# Reading a nanobody interface on an Rrf2 family regulator, edit by edit

The nanobody covers a compact, highly charged patch of its target, a bacterial Rrf2 family transcriptional regulator. Helices supply most of the patch, with short strands and loops at its edges. Small nonpolar spots sit between arginines, lysines and glutamates, so a binder here has to satisfy charge and bury greasy surface at once.

Target sequence: MHITLEADYAVRIVNCLSQNRMRMDAKTIAANTGVTLRFSLKILRKLVAEGVVRSYKGTQGGYELARPASEISLGEVVEIVEGPITISRCVGSEDFQCTRVQDGECRFNKTYSEVAQMVREKLYNVHFGE

Starting nanobody sequence: DVQLVESGGGLVQPGGSLRLSCAASGDTDGIANMGWYRQAPGKQRELVATIGEKGFTYYADSVKGRFTISRDNAKNTVYLQMNSLRPEDTAVYYCNALTFDDDDELYDYWGQGTLVTVSS

Co-folded model of the target and the binder:
Amino acid sequence: MHITLEADYAVRIVNCLSQNRMRMDAKTIAANTGVTLRFSLKILRKLVAEGVVRSYKGTQGGYELARPASEISLGEVVEIVEGPITISRCVGSEDFQCTRVQDGECRFNKTYSEVAQMVREKLYNVHFGE
Amino acid sequence: DVQLVESGGGLVQPGGSLRLSCAASGDTDGIANMGWYRQAPGKQRELVATIGEKGFTYYADSVKGRFTISRDNAKNTVYLQMNSLRPEDTAVYYCNALTFDDDDELYDYWGQGTLVTVSS
Repeated sequence: MHITLEADYAVRIVNCLSQNRMRMDAKTIAANTGVTLRFSLKILRKLVAEGVVRSYKGTQGGYELARPASEISLGEVVEIVEGPITISRCVGSEDFQCTRVQDGECRFNKTYSEVAQMVREKLYNVHFGE
Repeated sequence: DVQLVESGGGLVQPGGSLRLSCAASGDTDGIANMGWYRQAPGKQRELVATIGEKGFTYYADSVKGRFTISRDNAKNTVYLQMNSLRPEDTAVYYCNALTFDDDDELYDYWGQGTLVTVSS
């Protein structure tokens, strides 16, 4: 499990939109967050595709949150850009060995899954606009 | 160009269930987000539920726990399972799709709507 630079930037972008309450263009978002314009557009596309951000065209266009900030969780923003939060690479991974496997997964994989779920639960209980 | 066709509306008693379907056809490769909106007479169209290309869902507070959105990407179809229906759910339900073209330009598409009436 890890939180990448892209996830950190996505959190900054959503937080920026939650605090401004106004539709903002990508250049303004980039300036306020310290994320490059290109990287901001990449992240905004992912957020639009998953319904966190709404995009508008035209001279008064830009981006805004698609729903109230208090209903957008930190966990969903992270997983939108990074995919599922996991700890284990047990299935075919070169990083560690299962101590015993008869018909499936390593015996440690259950513990790793439980820890990943605890992390997800914490992140999904934190919302923007708090 | 994307065409959206809703089905599954009708008359149902309070507490009943309906399942709406919305089939997308045409240039469907760019569909990123799909959802359901509703408009009661004399009211503004309001968001009901959305589902993204990675499967993240959102529900309006008024329908949480009663409605479930799902998506079959192989059929380019989105579903809205509506349980425990109430008279205030009476509205025309519209399917929406957000698409990105090859230049990442965003386009909205809307269906014609399907009427849901919840009445004893």

Structures and outcomes alike are computed here; no binding effect has been measured. Both chains are numbered sequentially from the first residue shown, so nanobody numbers do not follow an antibody scheme.

In the starting model, CDR1 and CDR2 lie over the target's A49 and E50. Binder F56 reaches a helical pocket formed by E50, E76, E79 and I80, while binder Y58 covers R67 and E71. CDR3 brings F100 and L106 to the nonpolar side of the patch and pairs two aspartates, D104 and D108, with target R45 and R54. This nanobody is the first parent sequence, and an edit is carried forward only when its variant is predicted to bind better.

## N33K

Binder N33 sits in CDR1, where its side chain hydrogen-bonds to the backbone of target A49. The edit replaces this short polar group with a long, positively charged one.

Once the N33K variant is considered, binding to the target is expected to stay level with the parent sequence, which therefore remains unchanged. K33 makes only light contact with V48, A49 and G51, and the salt bridge between binder D108 and target R54 disappears. Losses like these would normally point to a drop in predicted binding, so the contacts do not explain the level result.

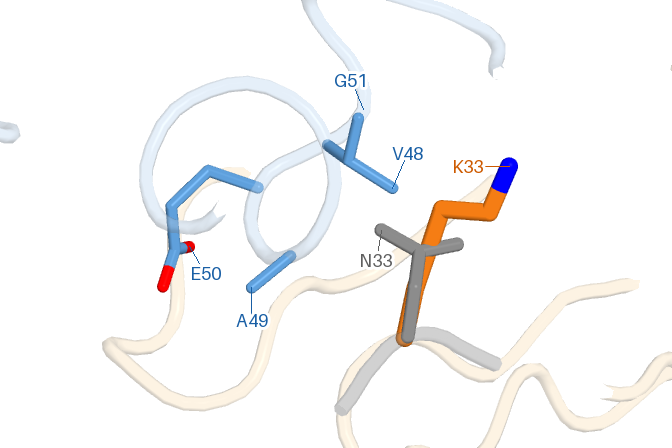
Close-up of N33K, with the old side chain in gray, the new one in orange and target residues V48, A49, E50 and G51 in blue. Each close-up shows one of several predicted models, with close polar atoms joined by dashes; some don't hold up in repeat predictions, and the text doesn't count them.

## N33V+T57I

The same CDR1 position now receives a small nonpolar side chain, again at the cost of the N33 hydrogen bond to A49. The second edit is in CDR2, where T57 has no steady contact with the target.

As long as N33V+T57I is included, the binder is predicted to outbind the parent sequence. Both edits are carried forward. V33 lightly touches V48, A49, E50 and G51, I57 still has no steady contact, and binder E53 gains a backbone-to-backbone hydrogen bond with A49. A nonpolar valine probably suits the neighborhood of V48 and A49, but the two edits arrive together and their shares cannot be separated.

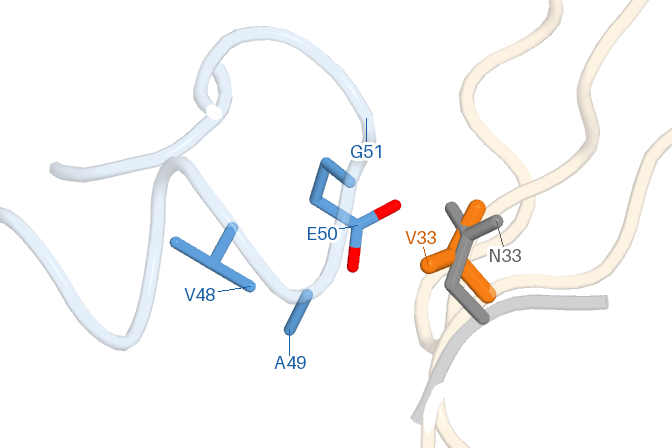
Close-up of N33V, showing target residues V48, A49, E50 and G51.

## A32P+Y58R

Binder A32, in CDR1, packs against target A49. Y58, in CDR2, packs on R67 and E71 and also hydrogen-bonds to E71. The variant puts a rigid proline at the first position and a long, positively charged arginine at the second.

On the matter of A32P+Y58R, predicted binding suffers badly, and the parent sequence stays as it was. The model finds no placement of this variant that can be trusted, so there are no new contacts to interpret. Losing the tyrosine's aromatic ring may contribute, but this pair cannot show which edit does the harm.

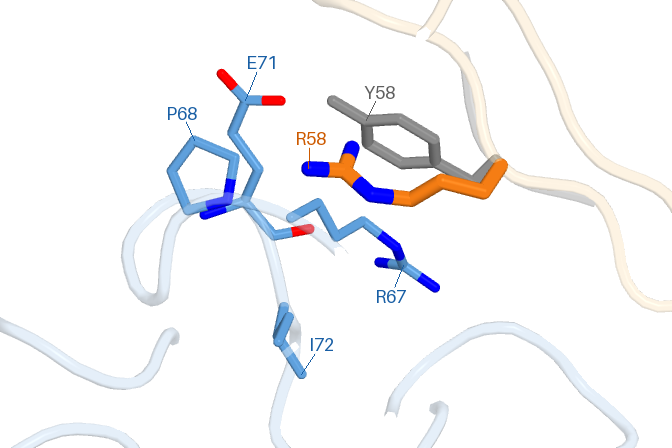
Close-up of Y58R, with the variant laid onto the earlier design's pose and target residues R67, P68, E71 and I72 drawn.

## D104P

Binder D104, in CDR3, forms a salt bridge with target R45. Proline in its place has no charge and a more restricted backbone.

For D104P, the model expects binding to fall, and the edit is dropped. P104 has no steady contact with the target. The simplest inference is that R45 loses its negatively charged partner and gets nothing in return.

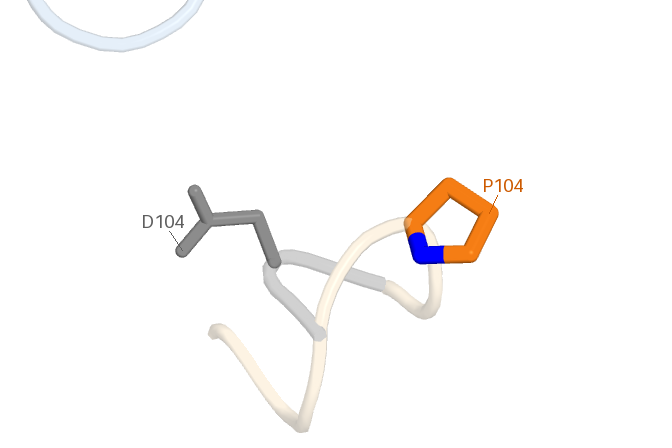
Close-up of D104P, with the old binder laid onto the new pose and no target residue close enough to be drawn.

## V33N+F56Y

One edit returns position 33 to asparagine, replacing a valine that lightly touches V48, A49, E50 and G51. The other adds a hydroxyl group to the ring of F56 in CDR2. That phenylalanine packs on E50, E76, E79 and I80, and its backbone hydrogen-bonds to E50.

Checked in silico, V33N+F56Y looks like a severe binder downgrade, so neither edit is kept. Again the model offers no reliable placement, and the new contacts stay unknown. The extra polar hydroxyl may be unwelcome where F56 packs, but the result belongs to the pair and cannot be assigned to either edit.

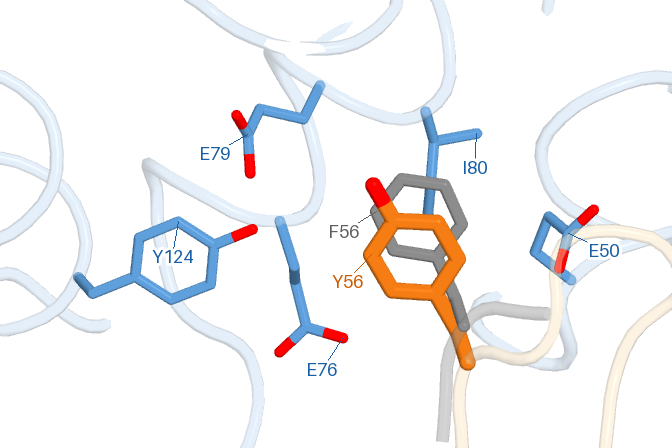
Close-up of F56Y, showing target residues E50, E76, E79, I80 and Y124.

## I31L

Binder I31 is in CDR1, close in sequence to the residues over A49, but it has no steady contact of its own. Leucine is the same size and equally nonpolar, with a differently branched side chain.

Once the I31L variant is considered, binding is expected to increase relative to the parent sequence, and L31 is carried forward. L31 still does not touch the target steadily. The change appears at its neighbor V33, which gains a backbone-to-backbone hydrogen bond with A49 and packs on G51. The predicted benefit may therefore be indirect, through a small adjustment of CDR1.

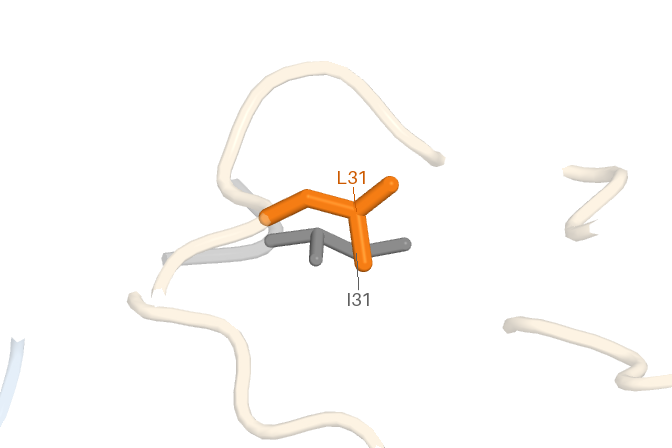
Close-up of I31L, with no target residue close enough to be drawn.

## Y58M

Here Y58 is edited alone. The parent's tyrosine packs on R67 and E71 and hydrogen-bonds to E71; methionine is flexible and nonpolar, with neither ring nor hydroxyl.

As long as Y58M is included, the binder is predicted to underperform the parent sequence by a wide margin. The tyrosine stays. M58 still packs on R67 but loses E71 entirely, which suggests that greasy contact alone is not enough at this position.

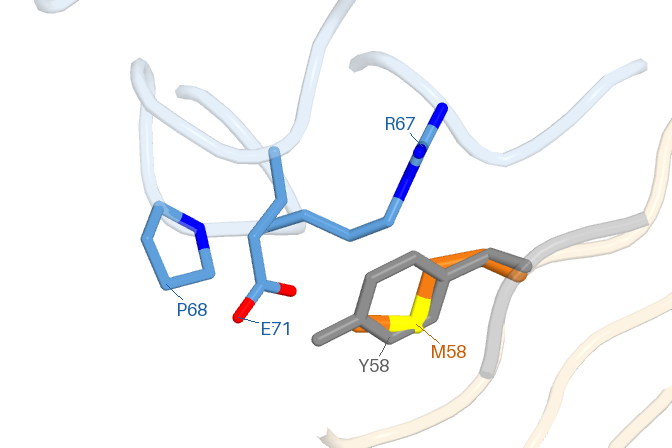
Close-up of Y58M, showing target residues R67, P68 and E71.

## Y107H

Binder Y107 lies near the end of CDR3 and makes only slight contact with target K57. Histidine keeps an aromatic ring but is smaller and more polar.

On the matter of Y107H, predicted binding is unaffected, and the parent sequence stands. H107 touches K57 just as lightly as the tyrosine did. With so little contact on either side of the edit, a small effect is unsurprising.

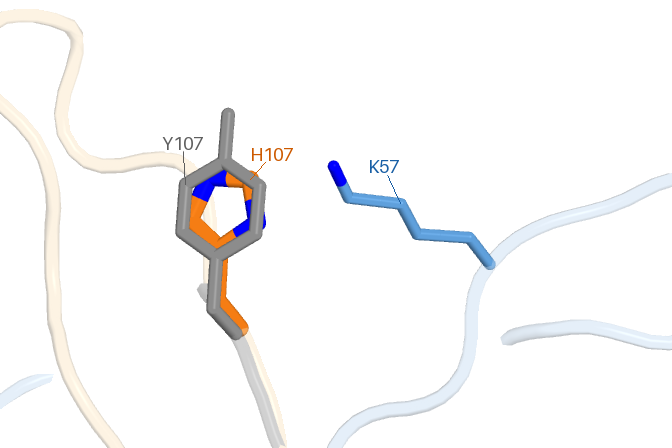
Close-up of Y107H, showing target residue K57.

## Y58K

Position 58 is edited again, this time to lysine. The tyrosine's packing on R67 and E71 and its hydrogen bond to E71 are at stake, while lysine offers a positive charge that could pair with E71.

For Y58K, the model expects binding to fall sharply, and the edit is not kept. K58 does form a salt bridge with E71 and packs on R67. However, V33 loses both its backbone hydrogen bond with A49 and its packing on G51, and binder D61 no longer sits near the like-charged E71. The charge pair evidently does not make up for the missing aromatic ring in this model.

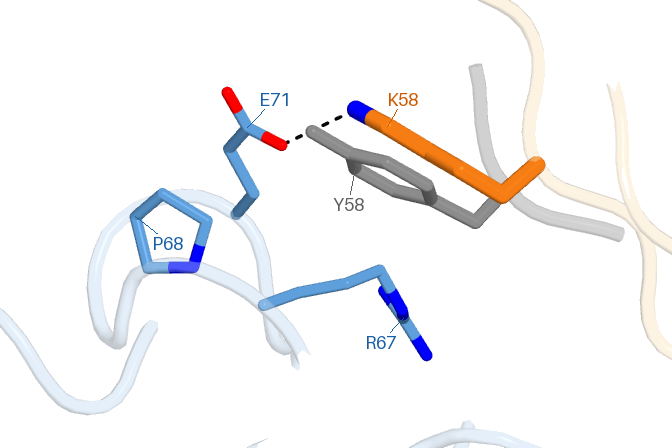
Close-up of Y58K, showing target residues R67, P68 and E71.

## G52N

Binder G52, in CDR2, lightly touches target A49 and E50. Asparagine gives this position a polar side chain where there was none.

Checked in silico, G52N looks like a severe binder downgrade, and the glycine remains. No dependable placement emerges for the variant, so its contacts cannot be described. Added bulk so close to the target is a likely problem, though the model does not show it directly.

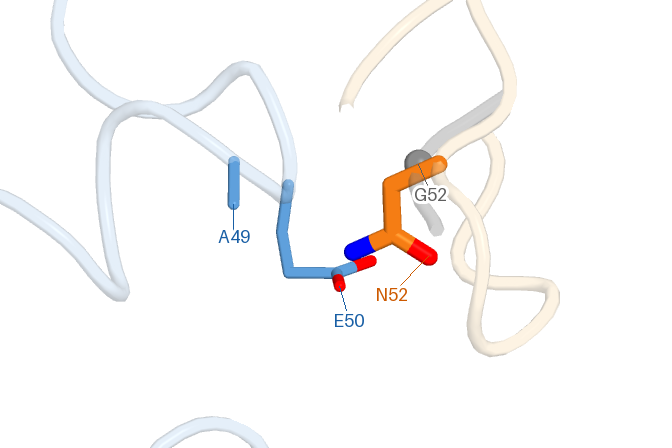
Close-up of G52N, with the variant laid onto the earlier design's pose and target residues A49 and E50 drawn.

## F56I

Binder F56 packs on E50, E76, E79 and I80. Isoleucine preserves the nonpolar character but is smaller and has no ring.

Once the F56I variant is considered, binding is expected to decrease greatly relative to the parent sequence, which keeps its phenylalanine. I56 packs only on I80, and its contacts with the three glutamates are gone. The smaller side chain probably cannot cover the same surface.

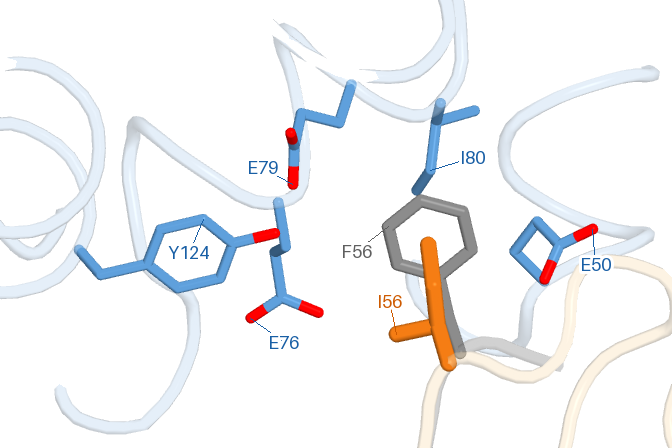
Close-up of F56I, showing target residues E50, E76, E79, I80 and Y124.

## A32R

Position 32 is edited on its own here. A32 packs on target A49, and arginine replaces its small side chain with a long, positively charged one.

As long as A32R is included, the binder is predicted to fall far behind the parent sequence, so A32 is retained. R32 still packs on A49 but lies close to the like-charged R45. V33 loses its backbone hydrogen bond with A49 and its packing on G51, and F100 no longer packs on A49. Repulsion between the two arginines is a reasonable explanation.

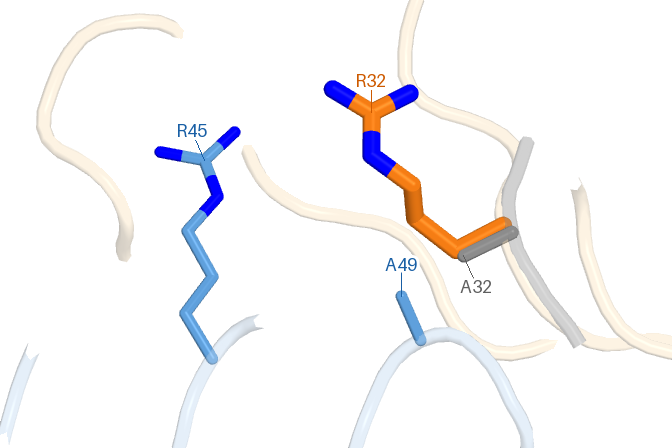
Close-up of A32R, showing target residues R45 and A49.

## V33E+L106F

V33 hydrogen-bonds to A49 through its backbone and packs on G51; glutamate would put a negative charge there. In CDR3, L106 packs on V48 and S55, and its backbone hydrogen-bonds to K57. Phenylalanine makes that side chain larger and aromatic.

On the matter of V33E+L106F, predicted binding suffers heavily, and neither edit is carried forward. The model gives no trustworthy placement from which to read new contacts. A glutamate near target E50 would bring like charges together, but the larger side chain at 106 could matter as well, and the pair does not separate them.

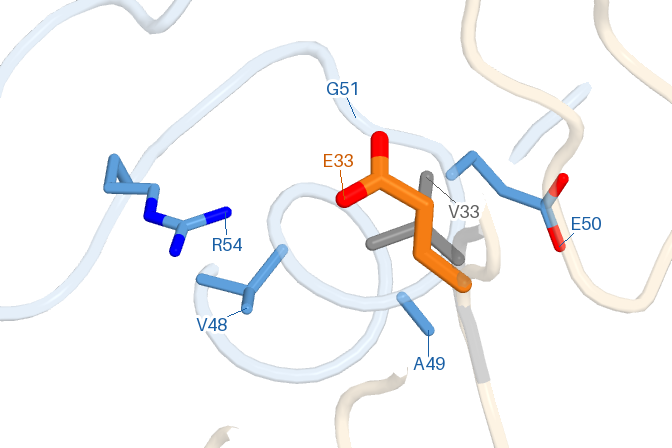
Close-up of V33E, showing target residues V48, A49, E50, G51 and R54.

## L106A

L106 is now edited alone, and in the opposite direction in size. Alanine removes most of the side chain that packs on V48 and S55.

For L106A, the model expects binding to rise, and A106 joins the parent sequence. A106 only grazes S55 and K57, and the salt bridge between binder E105 and K57 is lost. In exchange, binder L98 packs on V48 and Y107 packs on K57. The smaller side chain may make room for these neighbors to settle against the target.

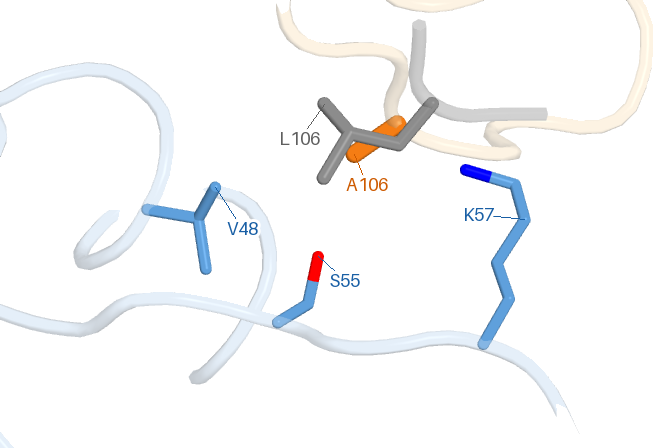
Close-up of L106A, showing target residues V48, S55 and K57.

## Y107H in the new parent

The histidine edit returns in a changed setting, since Y107 now packs properly on K57.

Checked in silico, Y107H looks like a wash, and the tyrosine stays. H107 replaces the packing with a hydrogen bond to K57. One modest contact seems to substitute for the other.

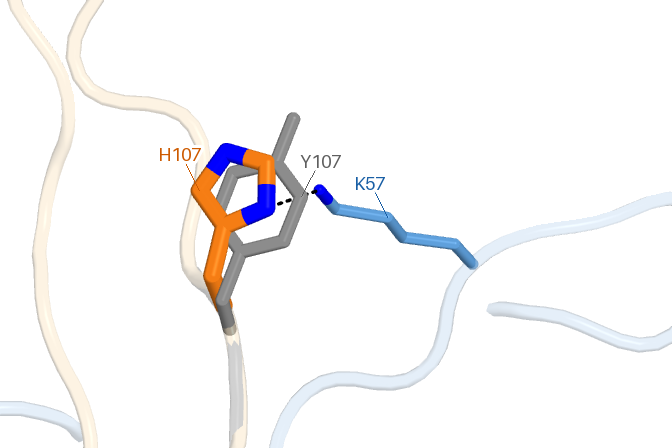
Close-up of Y107H, showing target residue K57.

## F56L

Leucine is another nonpolar, ringless replacement for F56, which still packs on E50, E76, E79 and I80.

Once the F56L variant is considered, binding is expected to drop far below that of the parent sequence, and the edit is rejected. L56 packs only on I80. Binder L47 gains packing on R67, but this does not offset the predicted loss. As with isoleucine, the side chain probably covers too little of the pocket.

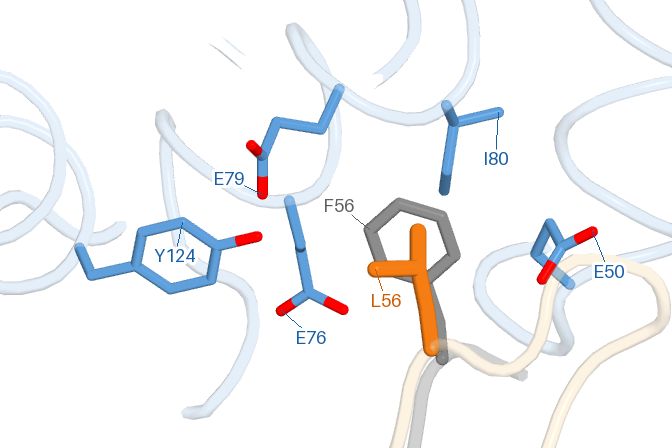
Close-up of F56L, showing target residues E50, E76, E79, I80 and Y124.

## The best design

The best design overall is the L106A variant, which carries I31L, N33V, T57I and L106A together. It is predicted to bind far better than the starting nanobody, and its modelled interface is confident.

Final nanobody sequence: DVQLVESGGGLVQPGGSLRLSCAASGDTDGLAVMGWYRQAPGKQRELVATIGEKGFIYYADSVKGRFTISRDNAKNTVYLQMNSLRPEDTAVYYCNALTFDDDDEAYDYWGQGTLVTVSS

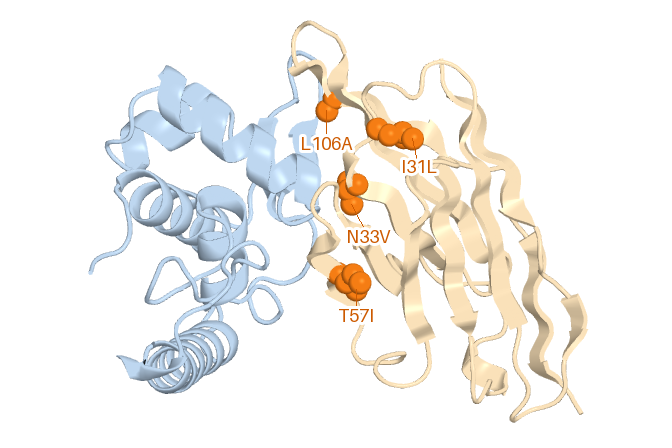
The whole final complex, with the target in pale blue, the binder in pale orange and the side chains that differ from the start shown as orange spheres.

## What this target wants from a binder

The predictions favor an aromatic anchor at each of two CDR2 positions. At 56, phenylalanine covers E50, E76, E79 and I80, and the smaller isoleucine and leucine both fall far short. At 58, tyrosine combines packing on R67 and E71 with a hydrogen bond to E71; neither methionine nor lysine replaces it.

Around target A49, they favor small binder residues. Alanine at 32 is preferred to arginine, and glycine at 52 to asparagine. Valine at 33 belongs to the best design, but its predicted benefit arrived with T57I, and the evidence against asparagine or glutamate in its place comes only from paired edits. Lysine there was merely neutral against the original asparagine.

In CDR3, the predictions favor a negative charge at 104 to meet R45 and a small alanine at 106, while 107 accepts tyrosine or histidine. The things to avoid are added positive charge beside R45, ringless side chains at 56 or 58, and extra bulk at 52. L31 is a reminder that a residue without steady contact can still matter, perhaps by adjusting its neighbors.